# Designing a nanobody against a DUF721 domain-containing protein

Target, a DUF721 domain-containing protein from a Chloroflexota bacterium: MRSVGAALPKALTSLGIARRTREAQALWLWPQVVGEPVARETRALKLTGGTLLVTASSPALAHQLHLERGMLIARLNERIGVPAVREIRFRQSSA

Starting nanobody, numbered sequentially along its chain: QVQLQESGGGLVQAGGSLRLSCAASGNIDSDDGMGWYRQAPGKEREFVAAIFFEDARLYADSVKGRFTISRDNAKNTVYLQMNSLKPEDTAVYYCASEPASYWGQGTQVTVSS

All structures and binding changes were computed, not measured, with each outcome reflecting how a structure prediction model scored the mutant's interface.

## Mutant 1

D31T, F52D, F53L and A96P together gave a much lower predicted affinity than the starting design. In the binder, Phe52 had packed against target Thr21 and Ala24, Phe53 against target Arg20, and Ala96 against target Trp28. The mutant had no reliable binding pose. Losing the aromatic rings of CDR2 may have contributed, although no mutation was isolated.

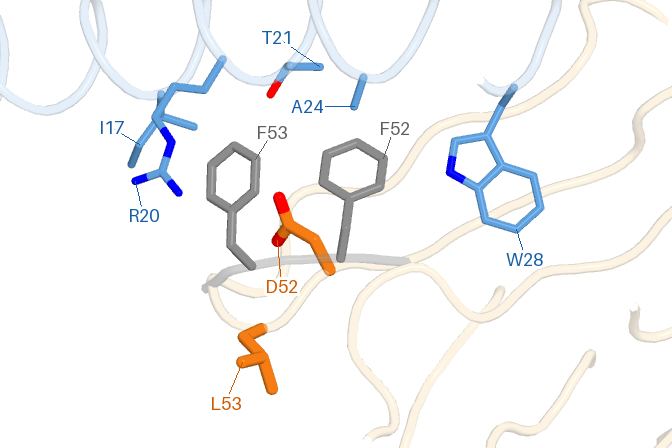
F52D and F53L overlaid on the earlier pose near target Arg20, Thr21 and Ala24, with old side chains gray, new ones orange and target residues blue. The close-ups each come from a single predicted structure, whose polar contacts are dashed; the text goes by what most predictions agree on, which may be fewer bonds.

## Mutant 2

E54D was inferior by the score to the running best, still the starting design. Binder Glu54 had only grazed target Ile17, yet shortening it by a methylene group left the pose uncertain. So slight a contact did not explain the result.

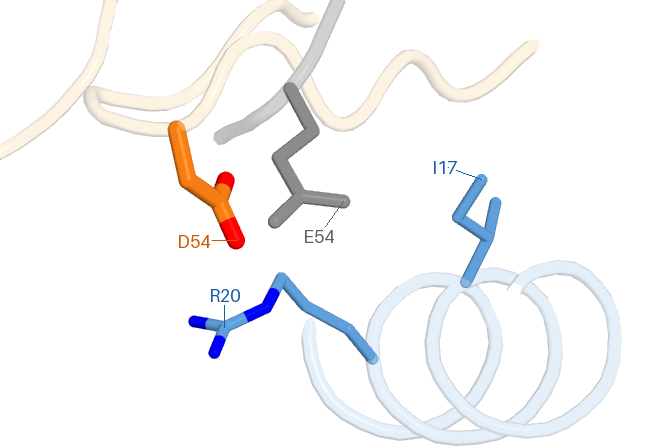
E54D near target Ile17 and Arg20.

## Mutant 3

With D32W, G33N, A50L and L58R, predicted affinity was far lower, and the binder could not be placed reliably. Its Ala50 had rested on target Trp28, with Asp32 and Gly33 at the fringe of that ring, while Leu58 had packed against target Gln25. Larger side chains may have crowded the tryptophan.

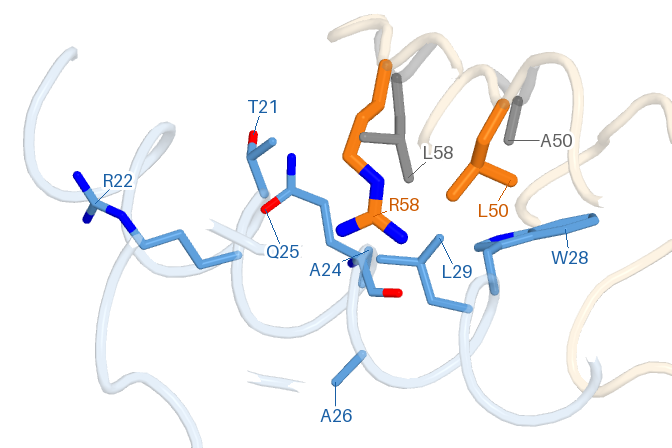
L58R and A50L overlaid on the earlier pose near target Gln25, Trp28 and Leu29.

## Mutant 4

The combination of D31F, F53Y and E54D was inferior by the score. Binder Asp31 and Phe53 had lain beside target Arg20, and no dependable pose emerged to show their replacements' contacts. Since E54D alone had already been unfavorable, the result said little about the other mutations.

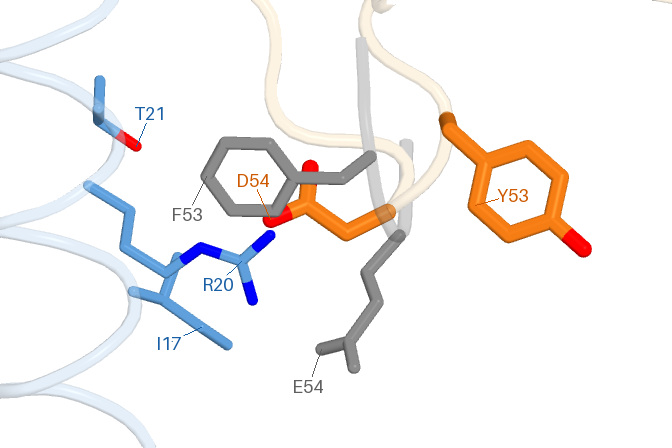
F53Y and E54D overlaid on the earlier pose near target Ile17, Arg20 and Thr21.

## Mutant 5

F52L, F53Y and L58A left predicted affinity much lower and the pose unresolved. The smaller side chains at binder positions 52 and 58 may have covered target Thr21, Ala24 and Gln25 less fully. The starting design remained the running best.

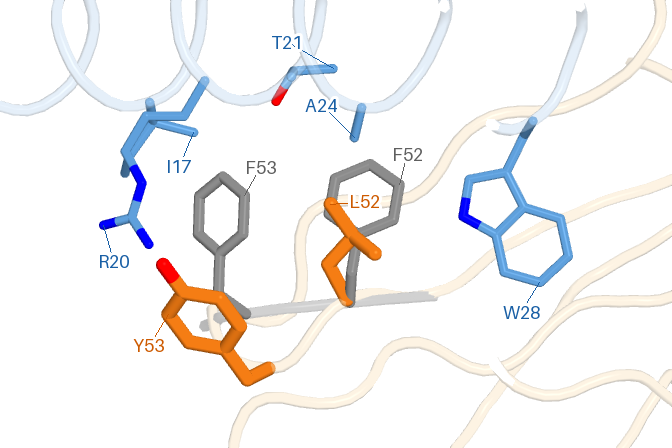
F52L and F53Y overlaid on the earlier pose near target Arg20, Thr21 and Ala24.

## Mutant 6

R57T with S101F gave a higher predicted affinity and became the running best. Binder Ser101 had scarcely reached target Arg43, whereas Phe101 packed against it, as aromatic rings often do with arginine. Binder Phe52 also gained packing on target Trp28. Position 57 made no consistent contact before or after, so S101F was the likelier contributor, though it was not tested alone.

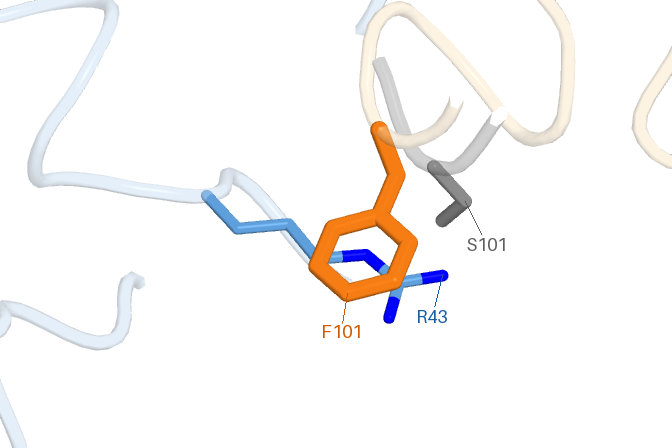
S101F beside target Arg43.

## Mutant 7

F53Y, A56S, A96K and A100P were together superior by the score, and all were carried forward. Binder Tyr53 kept its packing on target Ile17 and Arg20 but not Thr21, and Ser56 came within reach of target Gln25. Lys96 packed on target Trp28 as alanine had, perhaps using its long aliphatic stem, while Pro100 gave up the contact with target Pro31.

Elsewhere, binder Asp32 replaced Asp31 in a salt bridge with target Arg20. Framework Glu44 paired with target Arg40, though it also approached the like-charged target Glu36. Backbone hydrogen bonds from binder Tyr37 to target Trp28 and from binder Phe47 to target Gln32 disappeared. The gain could not be assigned to any one mutation.

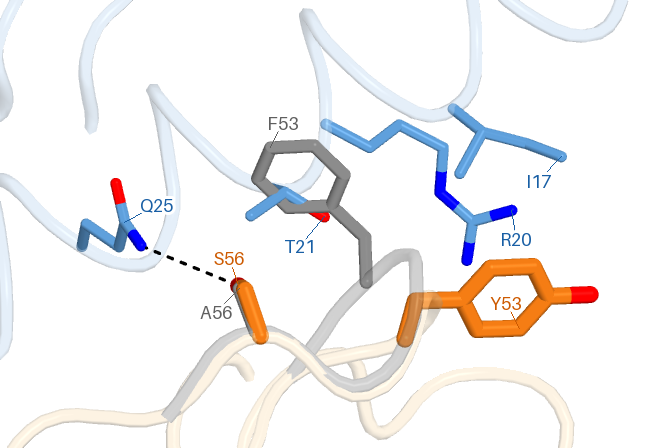
F53Y and A56S near target Ile17, Arg20 and Gln25, with the old binder overlaid on the new pose.

## Mutant 8

After G33S, E98D and P100G, predicted affinity was far lower than for the running best. Binder Ser33 gained packing and a hydrogen bond with target Trp28, but the pose shifted. Binder Glu98 had packed on target Leu27 and Trp28 and made a backbone hydrogen bond to the latter, whereas Asp98 only brushed them. The salt bridges of binder Asp32 and Glu44 were lost, although that of Asp31 returned. Added bulk at position 33 or a looser CDR3 with Gly100 may have displaced the binder.

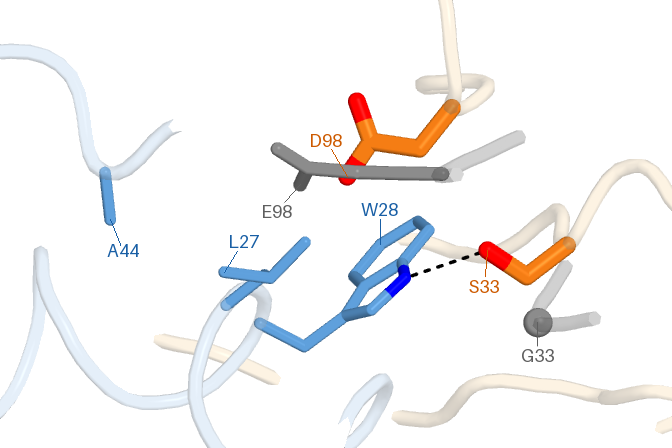
E98D and G33S near target Leu27 and Trp28.

## Mutant 9

E98D alone was superior by the score and joined the running best. Binder Asp98 preserved the packing on target Leu27 and Trp28 and the backbone hydrogen bond, while binder Tyr53 gained a backbone hydrogen bond to target Thr21. The shorter side chain may have let the binder settle more comfortably. This result implicated G33S, P100G or their combination with E98D in the previous loss.

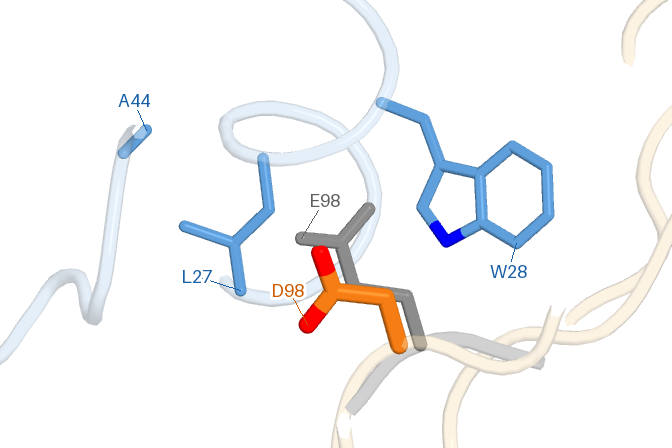
E98D beside target Leu27 and Trp28.

## Mutant 10

D32W, G35D, F52W and D98E made predicted affinity much lower, with no trustworthy pose. The set removed the charge with which binder Asp32 had paired with target Arg20, and it reversed the favorable mutation at position 98. It also enlarged binder residues 35 and 52, both next to target Trp28. Any of these could have contributed.

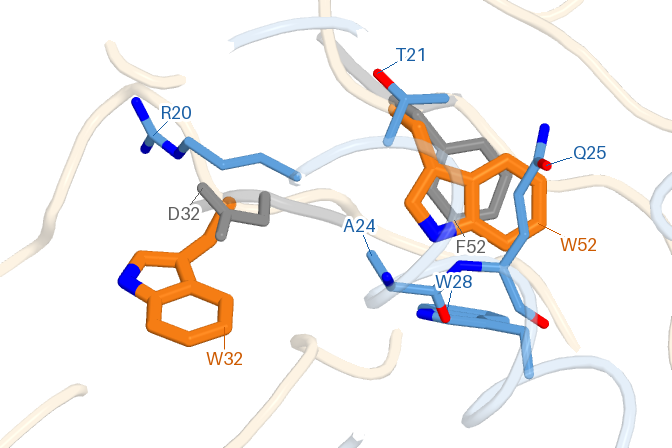
F52W and D32W overlaid on the earlier pose near target Arg20, Ala24 and Trp28.

## Mutant 11

The Y53F and D98W mutant was markedly inferior by the score and could not be positioned with confidence. Binder Tyr53, which had packed on target Ile17 and Arg20, lost its hydroxyl group. Tryptophan may also have been too bulky for the place against target Leu27 and Trp28 that binder Asp98 had filled.

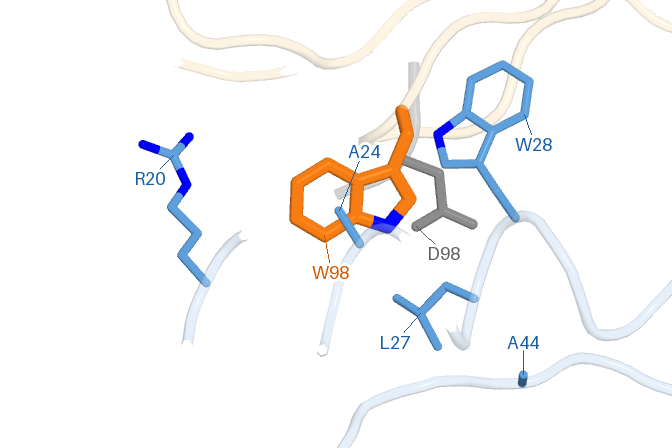
D98W near target Leu27 and Trp28.

## Mutant 12

Predicted affinity was higher with S30N, E54D and D55G, making this the running best. Binder Glu54 had packed on target Ile17, whereas Asp54 packed on target Thr21 and formed a backbone hydrogen bond to it, as binder Tyr53 lost its own. Asn30 replaced the serine's hydrogen bond to target Arg20 with a backbone one. Position 55 had no consistent contact in either form.

E54D had been unfavorable in the starting design, so its effect apparently depended on context. Flexible Gly55 may have allowed the loop to turn differently, but this was not tested separately.

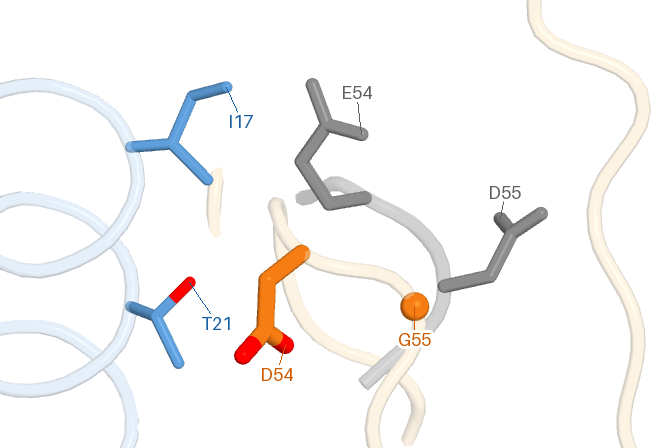
E54D and D55G near target Ile17 and Thr21.

## Mutant 13

The set D29A, G35R, K96Q and S97D was far inferior by the score, and its pose was undetermined. Binder Asp29 had formed a salt bridge with target Arg20, which alanine could not supply. The other mutations all bordered target Trp28, where an arginine in place of binder Gly35 may have found little room.

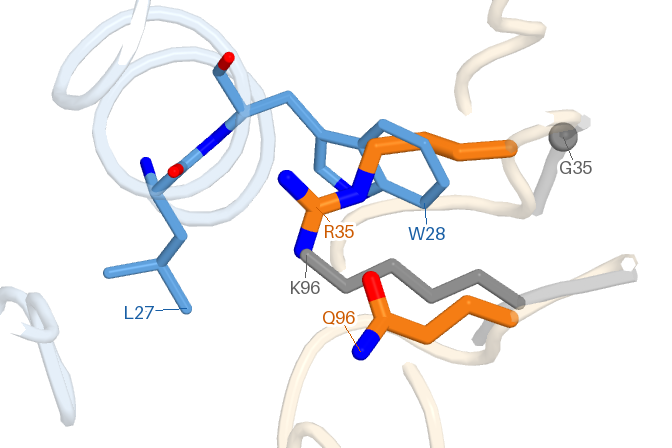
G35R and K96Q overlaid on the earlier pose near target Leu27 and Trp28.

## Mutant 14

S56V by itself gave a much lower predicted affinity. Binder Ser56 had hydrogen-bonded to target Gln25, but valine, with no hydroxyl group, made only a glancing contact. Binder Asn30 and Tyr53 also lost their hydrogen bonds to target Arg20, and Tyr53 its packing there, although Phe52 gained packing on target Thr21. Since earlier designs had accommodated alanine here, valine's branched bulk may have mattered along with the missing hydrogen bond.

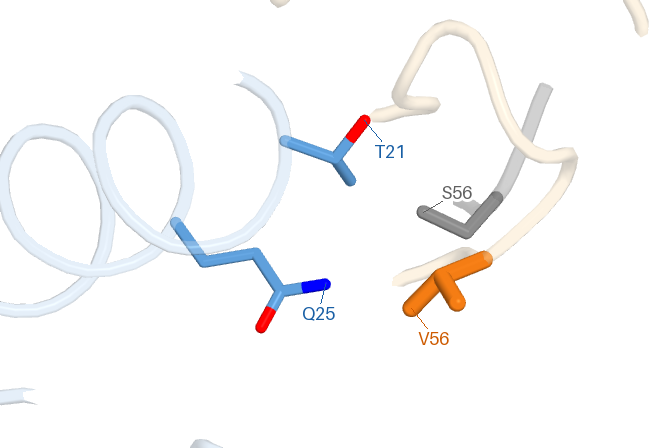
S56V near target Thr21 and Gln25.

## Mutant 15

With G33A, G35M, F52V and Y53F, the design was greatly inferior by the score and lacked a credible pose. Binder Phe52 had spanned target Ala24, Gln25 and Trp28, probably too broad a patch for valine. Tyr53 lost the hydroxyl that likely supplied its hydrogen bond to target Arg20, and both glycines beside target Trp28 acquired side chains.

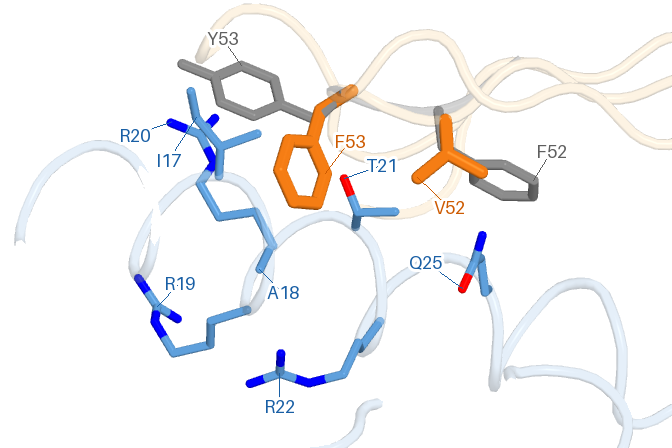
Y53F and F52V overlaid on the earlier pose near target Arg20, Thr21 and Gln25.

## Mutant 16

D32T, G35P, Y53F and S97R resulted in a far lower predicted affinity, with no settled pose. Binder Asp32 and Tyr53 both lost groups suited to holding target Arg20. Near target Trp28, Pro35 may have distorted the binder's strand and Arg97 added bulk, but these effects could not be separated.

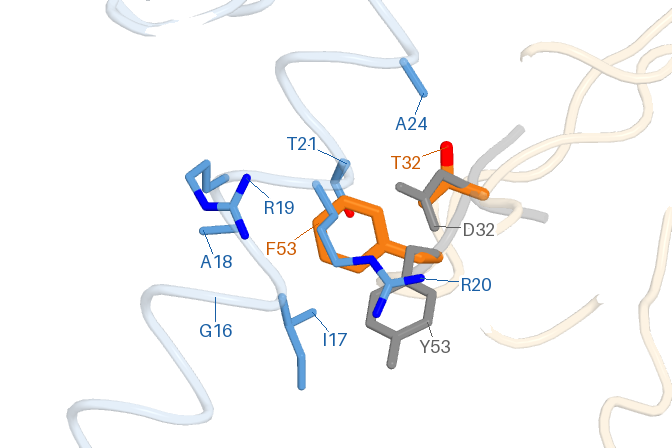
Y53F and D32T overlaid on the earlier pose near target Ile17, Arg20 and Thr21.

## The best design and what the predictions favored

Mutant 12 was the best overall, with a confidently modelled interface and a much higher predicted affinity than the starting design. It carried S30N, F53Y, E54D, D55G, A56S, R57T, A96K, E98D, A100P and S101F.

Final sequence: QVQLQESGGGLVQAGGSLRLSCAASGNIDNDDGMGWYRQAPGKEREFVAAIFYDGSTLYADSVKGRFTISRDNAKNTVYLQMNSLKPEDTAVYYCKSDPPFYWGQGTQVTVSS

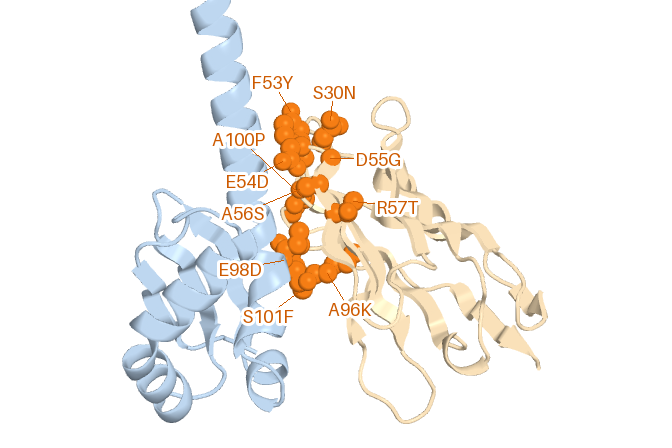
The final complex, with the target pale blue, the binder pale orange and side chains that differ from the start as orange spheres.

The predictions favored a close enclosure of target Trp28, provided by aromatic binder residues Tyr37, Phe47 and Phe52 together with Ala50, Lys96 and Asp98. At position 98, aspartate was superior to glutamate in a direct comparison. Target Arg20 was matched by acidic and hydrogen-bonding partners, namely binder Asp29, Asn30, Asp32 and Tyr53. Short polar side chains suited the neighboring helix surface, with binder Asp54 at target Thr21 and Ser56 at target Gln25. Further out, binder Phe101 offered a ring to target Arg43, and Glu44 a negative charge to target Arg40.

The clearest mutation to avoid was valine in place of binder Ser56. Every mutant that enlarged binder Gly33 or Gly35, replaced Phe52, or removed the charge of Asp29 or Asp32 was also far inferior by the score, although those mutations always came with others. Overall, the predictions favored keeping small residues and established rings around target Trp28, and polar partners around target Arg20 and Gln25.